The site on this OmpR/PhoB-type domain-containing protein from Paenibacillus poses a problem of mixed chemistry. Its helices expose leucine, isoleucine and alanine next to charged side chains, and a neighboring loop carries a tyrosine and two acids. A binder has to cover the nonpolar surface without leaving the polar groups unpaired.

Target sequence: MNEHKIYLRENCFIDFKKSIFMKKDLPCALTQNEIRLLELLTANSGQIVTYTALLAIFYDEIESRNLHVHMSRLRKKIEEVPRKPINLLSVRGIGYILVVQDPEIQRCAK

Starting nanobody (VHH): DVQLQESGGGLVQAGGSLRLSCAASGSINSFVLMGWWRQAPGKEREFVARIFNNGDTVLADSVKGRFTISIDSAENTLALQMNRLKPEDTAVYYCFAVKSQAYWGQGTQVTVSS

A model of the two together, with the target as the first chain:
């Protein structure tokens, strides 16, 4: 049950069971491919996921440009400001990394 | 690092069956997805099947109903059961696995005689 929801930042989470991203109180529907991309990215949170790993979600021969379109669409759904992402970051020439904002670290500075 | 090794290839008559296995050097449960691609001589690689760690599977249309993909966590292997083989299934079959990177095996030859 709890493994179906993954928070990217305060009050913003992926609900894998419902295939939505909750942006505070606003649900945004996710496609099957977007869910599978997020499953891969969240399983590797904080680590770079290479282009070839991300392209393995798709079964057709894939160009790098097609992947970037999918990532741009995903950012429009999950980021507050898609042009200035804080969760889904590009690592030029290598891949993408999903960075989770940990509210515990922000509130309890050690 | 991750190493993948295919086995189970060989020569089989049309209509026959073969079972391919893929052994991983690390825990197979650590991968988000695994699968099989194939490449016939002079052709581009062709997707065959993949399985996600939640059990969901996707098969290429050309093999649906004939091939089955599965993971055996106890044996730490990925399997491809190939039934009702046709000469057009002749290819080198490659295992692949995905975590943060994509990993490929060396391939195993499957030859289907008419």
């Amino acid at each position: 049950m709890n493994e179906h929801k993954i928070y990217l930042r305060e009050n913003c989470f992926i609900d894998f069971k419902k295939s939505i991203f909750m942006k505070k109180d606003l649900p945004c529907a996710l496609t099957q491919n977007e869910i599978r991309l997020l499953e891969l990215l969240t399983a590797n949170s904080g680590q770079i996921v290479t282009y070839t790993a991300l392209l393995a979600i798709f079964y057709d021969e894939i160009e790098s440009r097609n992947l970037h379109v999918h990532m741009s669409r995903l950012r429009k759904k999950i980021e507050e400001v898609p042009r200035k992402p804080i969760n889904l970051l590009s690592v030029r020439g290598i891949g993408y990394i999903l960075v989770v904002q940990d509210p515990e670290i922000q509130r309890c500075a050690k | 690092d991750v190493q993948l090794q295919e086995s189970g290839g060989g020569l089989v008559q049309a209509g026959g069956s073969l079972r391919l296995s893929c052994a991983a050097s690390g825990s197979i449960n650590s991968f988000v997805l695994m699968g099989w691609w194939r490449q016939a001589p002079g052709k581009e690689r062709e997707f065959v099947a993949r399985i996600f760690n939640n059990g969901d599977t996707v098969l290429a249309d050309s093999v649906k109903g004939r091939f089955t993909i599965s993971i055996d966590s106890a044996e730490n292997t990925l399997a491809l059961q190939m039934n009702r083989l046709k000469p057009e299934d002749t290819a080198v079959y490659y295992c692949f696995a995905v975590k943060s990177q994509a990993y490929w095996g060396q391939g195993t030859q499957v030859t289907v005689s008419s």

Every structure and outcome here reflects how a predictive model sees the interface, and none comes from an experiment. Numbering runs sequentially along each chain, without an antibody scheme. Each mutant is built on the best design so far, the reference, and compared with it.

## Positions 100 and 102

Changing serine 100 to alanine and alanine 102 to valine, both in CDR3, is strongly favored by the calculation. Position 100 keeps its main-chain hydrogen bonds to the target's Thr50 and now touches Gln47, while Val102 extends a contact with target Thr52 to Ala53. Added nonpolar packing may explain the gain, though the two effects cannot be separated here. This mutant becomes the reference.

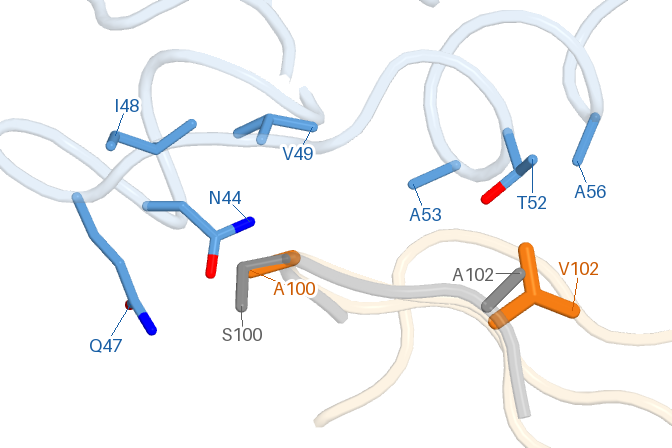
Serine 100 to alanine and alanine 102 to valine, with old side chains gray, new ones orange, and target residues, including Gln47, Thr52 and Ala53, blue. Throughout, dashed lines are the polar contacts of just the one model drawn; the discussion ignores those that don't recur across predictions.

## Position 52

With phenylalanine 52 to glutamate in CDR2, the nanobody is far less likely to bind, by the model. The ring lies against the target's Arg36. An acid might pair with that arginine, but the mutant has no reliably predicted placement, so its contacts cannot be read.

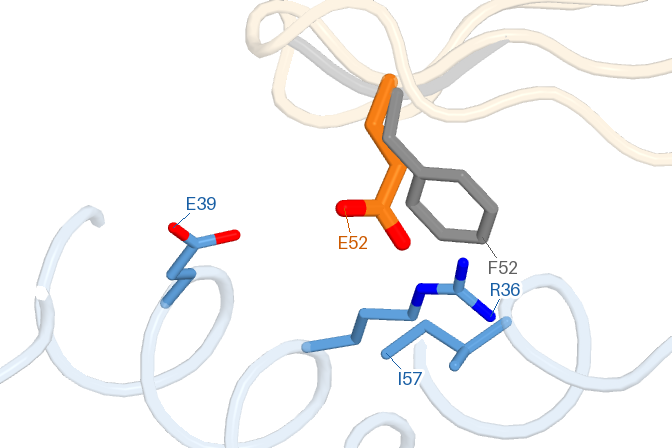
Phenylalanine 52 to glutamate, overlaid on the reference pose near target Arg36, Glu39 and Ile57.

## Position 58

Valine 58 to lysine, in CDR2, is superior by the score. Valine has no consistent partner, whereas the longer lysine reaches the target's Tyr59, lying against it and forming a hydrogen bond. That apparently outweighs the hydrogen bonds the binder's Arg50 loses to the target backbone. Lys58 is carried forward.

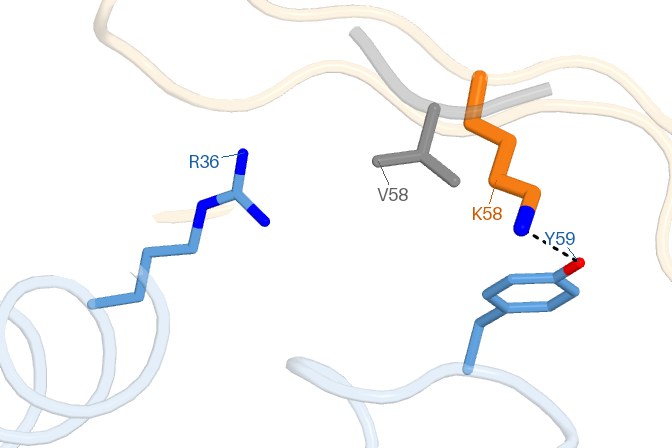
Valine 58 to lysine, with target Arg36 and Tyr59.

## Position 32

In CDR1, valine 32 to tyrosine is computed to be favorable. Valine touches only Leu40 on the target. Tyrosine spans Arg36, Glu39, Leu40 and Ile57, and hydrogen-bonds to Glu39 and the Arg36 backbone, so a ring with a polar tip seems well matched to this mixed patch. The binder's Arg50 also gains a salt bridge to target Glu61, and Lys58 a hydrogen bond to the backbone of target Asp60. Tyr32 joins the reference.

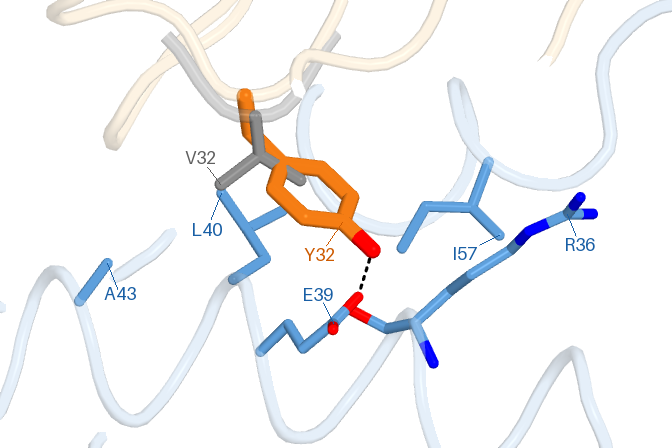
Valine 32 to tyrosine, among target Arg36, Glu39, Leu40 and Ile57.

## Position 99

Lysine 99 to asparagine, in CDR3, leaves the score essentially unchanged. Both residues only graze the target's Leu40, Asn44, Val49 and Ala53, so there is probably little to gain or lose. Lys99 stays.

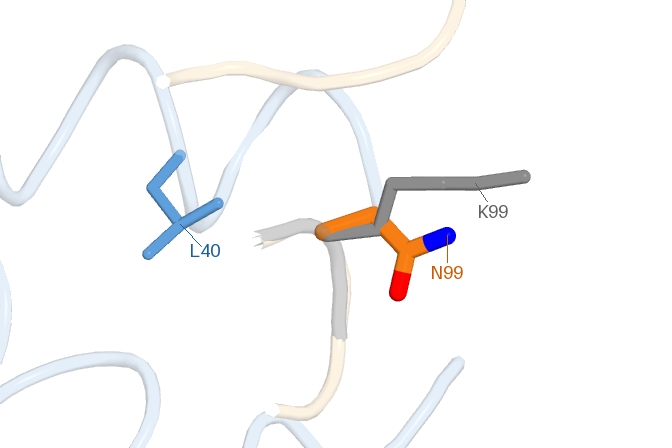
Lysine 99 to asparagine, near target Leu40.

## Positions 98 and 102

Valine 98 to tryptophan with valine 102 to alanine, both in CDR3, is heavily disfavored by the calculation. In the reference, Val98 rests on the target's Leu40 and Ala53, and Val102 on Thr52 and Ala53. The model cannot place the mutant with confidence. Crowding by tryptophan, lost packing at 102, or both could be responsible.

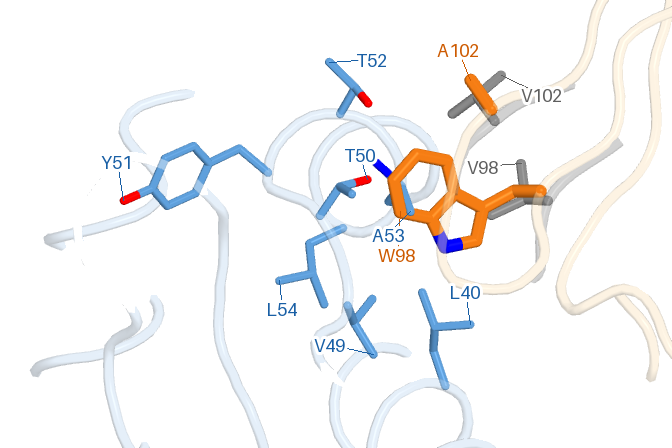
Valine 98 to tryptophan and valine 102 to alanine, overlaid on the reference pose by target Leu40, Thr52 and Ala53.

## Positions 99 and 100

Combining lysine 99 to arginine with alanine 100 to serine is computed to be neutral, and neither is kept. Arg99 remains peripheral, and Ser100 makes the same main-chain bonds to target Thr50 as alanine. Since serine returns at no apparent cost, Val102 may account for the first mutant's gain.

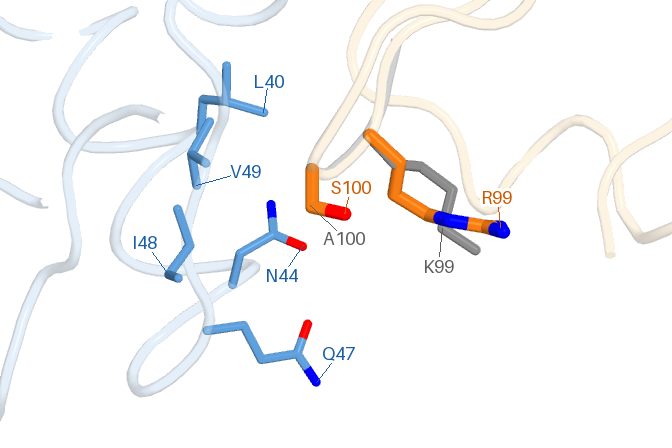
Lysine 99 to arginine and alanine 100 to serine, with target Leu40, Asn44 and Gln47.

## Position 96

Phenylalanine 96 to valine, in CDR3, is inferior by the score. The ring meets the target's Tyr59, while valine makes no lasting contact. The binder's framework Trp37 loses that tyrosine too, suggesting that the aromatic residues hold it together.

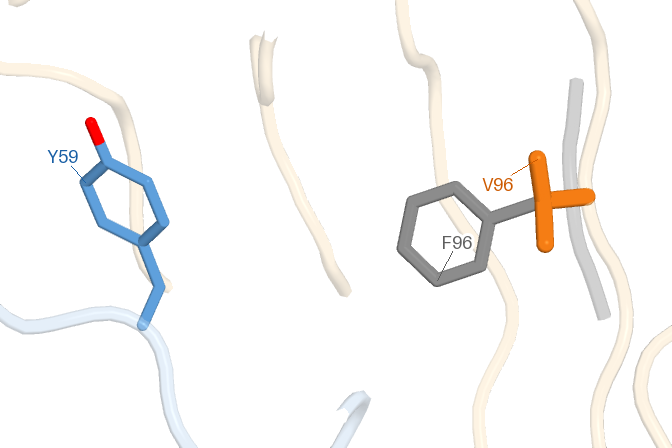
Phenylalanine 96 to valine, beside target Tyr59.

## Position 52

The calculation on phenylalanine 52 to glutamine comes out unfavorable. A hydrogen bond to target Arg36 replaces the ring's packing, and the binder's Asp56 and Tyr32 lose their salt bridge and hydrogen bond to that residue. A flat ring may help position the arginine for its other partners.

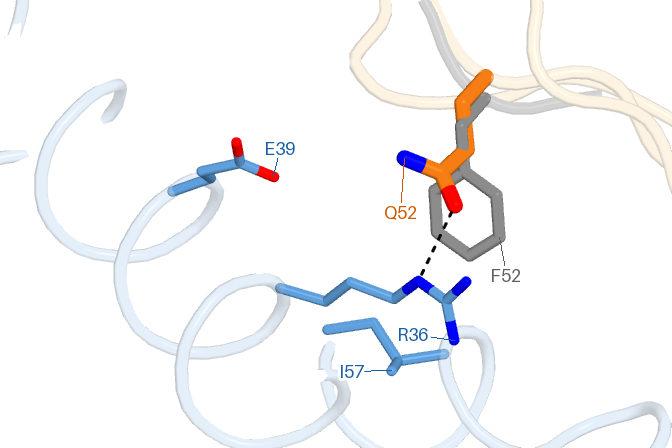
Phenylalanine 52 to glutamine, with target Arg36, Glu39 and Ile57.

## Positions 52 and 58

Phenylalanine 52 to tyrosine plus lysine 58 to glutamate makes binding much less likely, by the model. Tyr52 still lies against target Arg36. Glu58 touches target Tyr59 but gives up lysine's contacts with Asp60, and the binder's Arg50 loses target Glu61. An acid beside this acidic loop is the likelier cause, although neither substitution is tested alone.

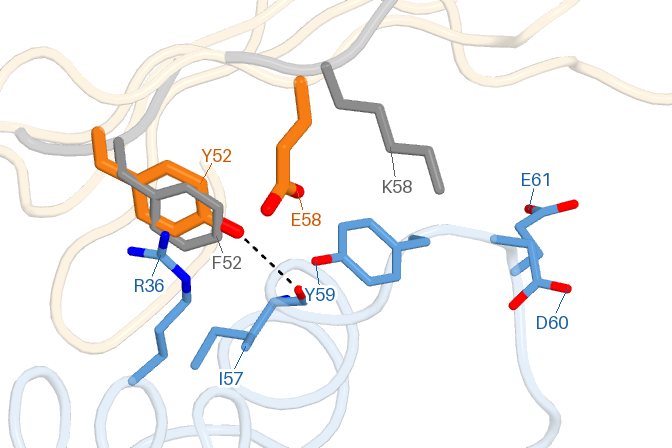
Phenylalanine 52 to tyrosine and lysine 58 to glutamate, with target Arg36, Tyr59, Asp60 and Glu61.

## Positions 32 and 100

Tyrosine 32 to methionine with alanine 100 to glycine is far inferior by the score. Methionine still covers the target's Arg36, Leu40 and Ile57, but loses Glu39 and tyrosine's hydrogen bonds. Glycine keeps only part of the bonding to target Thr50 and may loosen CDR3. Either could contribute.

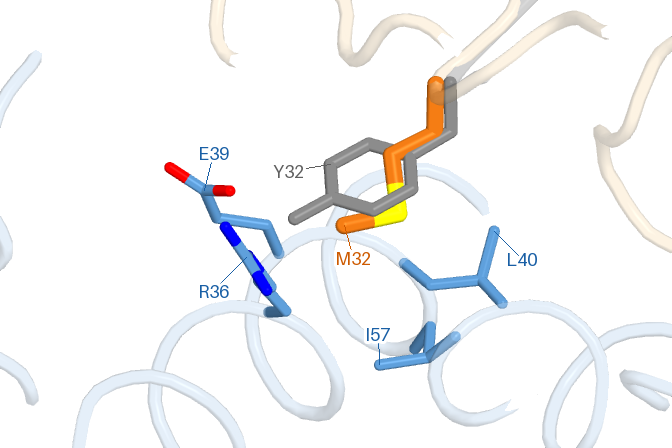
Tyrosine 32 to methionine, among target Arg36, Glu39, Leu40 and Ile57.

## Position 100

With alanine 100 to glutamine, the nanobody is about as likely to bind as the reference, by the model. The hydrogen bonds to target Thr50 persist, as one might expect of bonds made by the main chain. Alanine is retained.

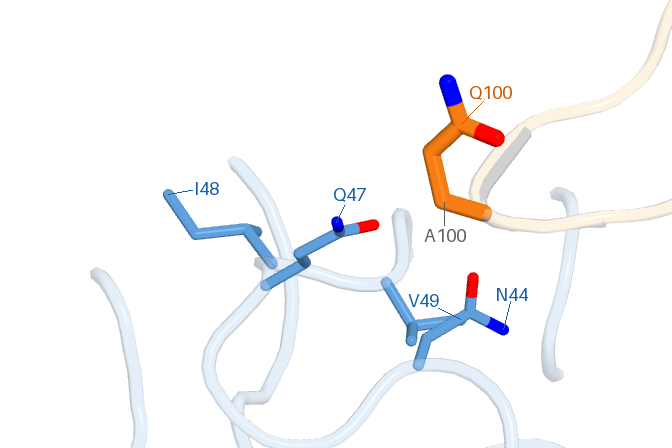
Alanine 100 to glutamine, near target Asn44, Gln47 and Val49.

## Position 98

Valine 98 to tyrosine is computed to be highly unfavorable. Valine's fit against target Leu40 and Ala53 gives way to a complex with no dependable geometry. Since this substitution stands alone, it strengthens the inference that a large ring has no room here.

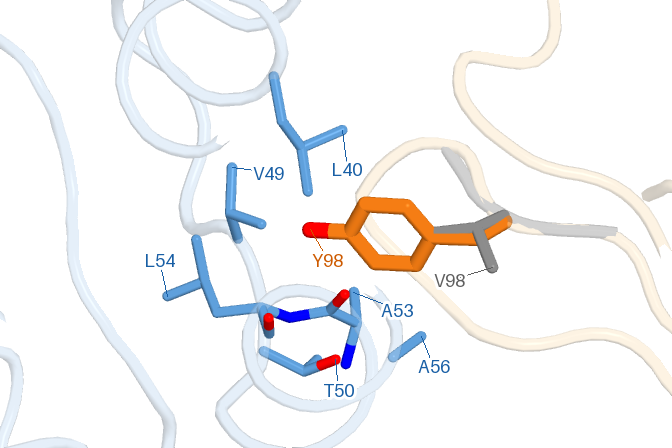
Valine 98 to tyrosine, overlaid on the reference pose by target Leu40, Val49 and Ala53.

## Position 102

Changing valine 102 to arginine is disfavored by the calculation. Arginine keeps the target's Thr52 but loses Ala53, and the binder's Arg50 and Lys58 lose their bonds to the acidic loop. A long, charged side chain seems a poorer match for these small helical residues.

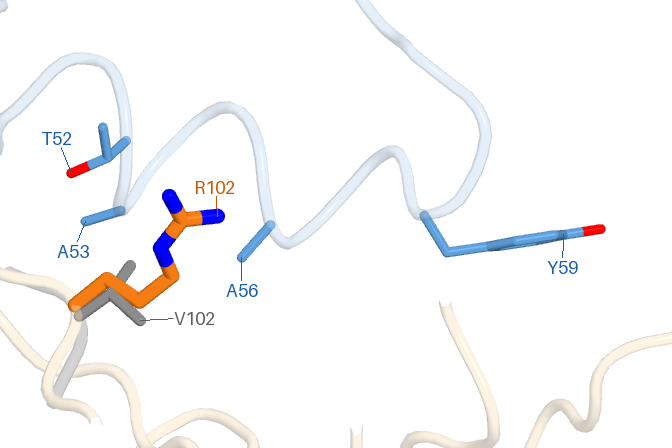
Valine 102 to arginine, with target Thr52, Ala53 and Ala56.

## Position 52

Phenylalanine 52 to glutamate, now in a reference carrying Tyr32 and Lys58, is again far inferior by the score. This time the acid does form a salt bridge with target Arg36, but ring packing is gone, and the binder's Tyr32, Trp37 and Phe47 lose contacts as well. Charge pairing apparently cannot replace the aromatic face.

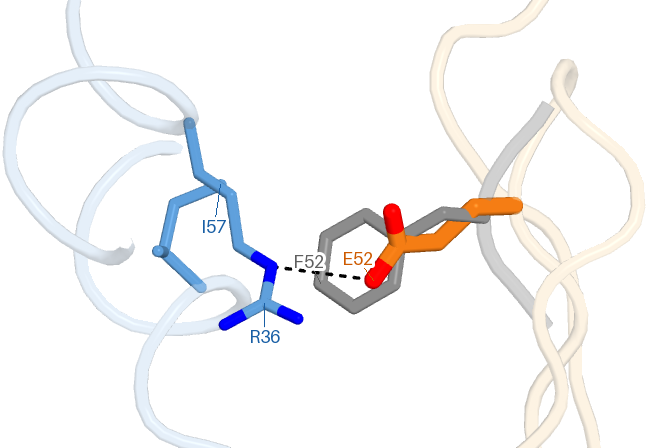
Phenylalanine 52 to glutamate, beside target Arg36 and Ile57.

## Position 100

Alanine 100 to leucine is neither favored nor disfavored by the calculation, and is not kept. Leucine preserves the bonds to target Thr50 and adds contact with Asn44 and Gln47, while the binder's Val102 slips off target Ala53. The extra surface brings no evident net benefit.

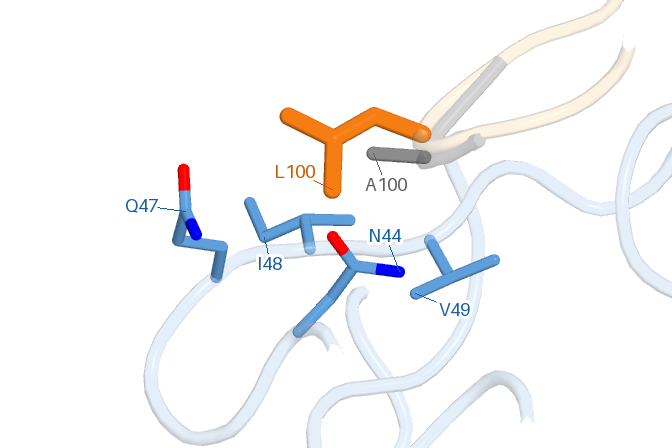
Alanine 100 to leucine, near target Asn44 and Gln47.

## Positions 56 and 99

Aspartate 56 to histidine in CDR2, together with lysine 99 to isoleucine, gives a mutant far less likely to bind, by the model. Aspartate's salt bridge to target Arg36 dwindles to a glancing contact, while Ile99 stays as marginal as lysine. Given the tolerance seen at 99, the lost bridge is the more plausible cause, though it is not isolated.

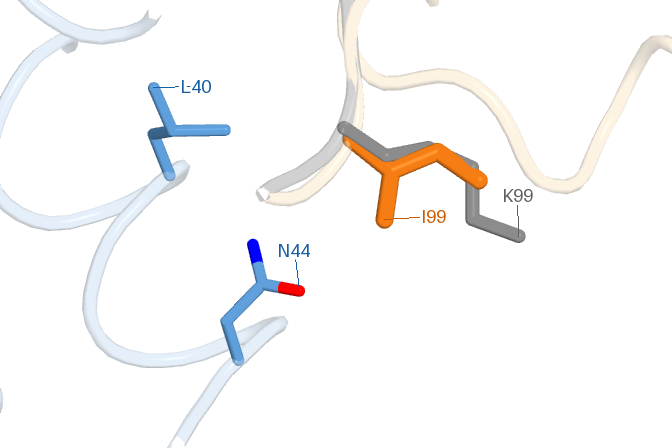
Lysine 99 to isoleucine, near target Leu40 and Asn44.

## Position 98

Valine 98 to leucine is strongly disfavored by the calculation. Leucine keeps the target's Leu40 and Ala53 and even adds Ala56, yet the binder's Arg50 and Asp56 both lose their salt bridges. The local contacts do not explain the drop. Perhaps even one extra carbon shifts how the whole nanobody sits.

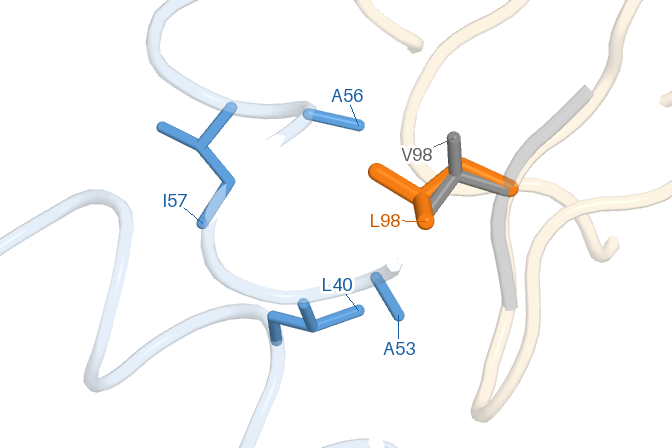
Valine 98 to leucine, with target Leu40, Ala53 and Ala56.

## Position 102

Valine 102 to tyrosine is computed to be unfavorable. The ring keeps target Thr52 but trades Ala53 for Ala56, and the binder's Trp37, Arg50 and Lys58 lose interactions with the acidic loop. As with arginine, added bulk seems to disturb distant contacts.

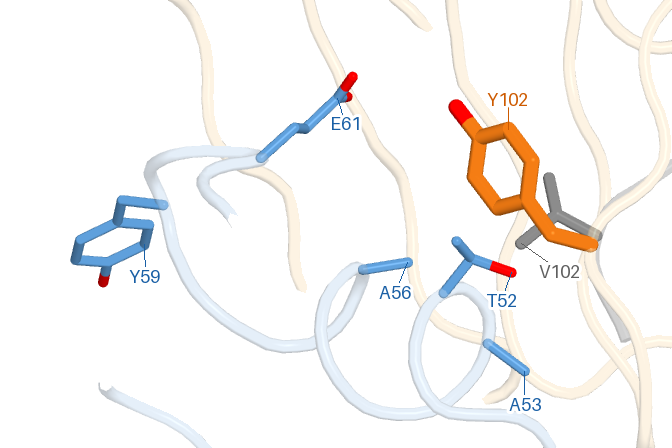
Valine 102 to tyrosine, with target Thr52, Ala53, Ala56 and Tyr59.

## The resulting design

The best design combines valine 32 to tyrosine, valine 58 to lysine, serine 100 to alanine and alanine 102 to valine. It is far superior to the start by the score, and its interface is predicted with confidence.

Final sequence: DVQLQESGGGLVQAGGSLRLSCAASGSINSFYLMGWWRQAPGKEREFVARIFNNGDTKLADSVKGRFTISIDSAENTLALQMNRLKPEDTAVYYCFAVKAQVYWGQGTQVTVSS

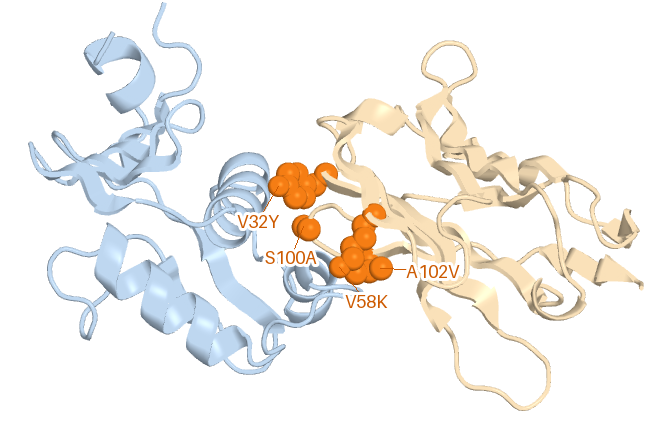
The whole final complex, with the target pale blue, the binder pale orange and side chains that differ from the start as orange spheres.

Around the target's Arg36, the predictions favor a tyrosine at binder position 32 that both packs and hydrogen-bonds, an aromatic ring at 52, and probably an acid at 56. For the loop from Tyr59 to Glu61, they favor aromatic packing from the binder's Trp37, Phe47 and Phe96, with positive charge from Arg50 and Lys58. Over target Leu40, Thr52 and Ala53, compact valines at binder positions 98 and 102 fare best. Position 100 appears to work through its backbone and, like 99, accepts several side chains.

The predictions argue against anything larger than valine at 98 or 102, against removing the rings at 52 or 96, and, less certainly, against an acid at 58. They also favor preserving the existing network, since a new local contact often fails to repay the interactions lost elsewhere.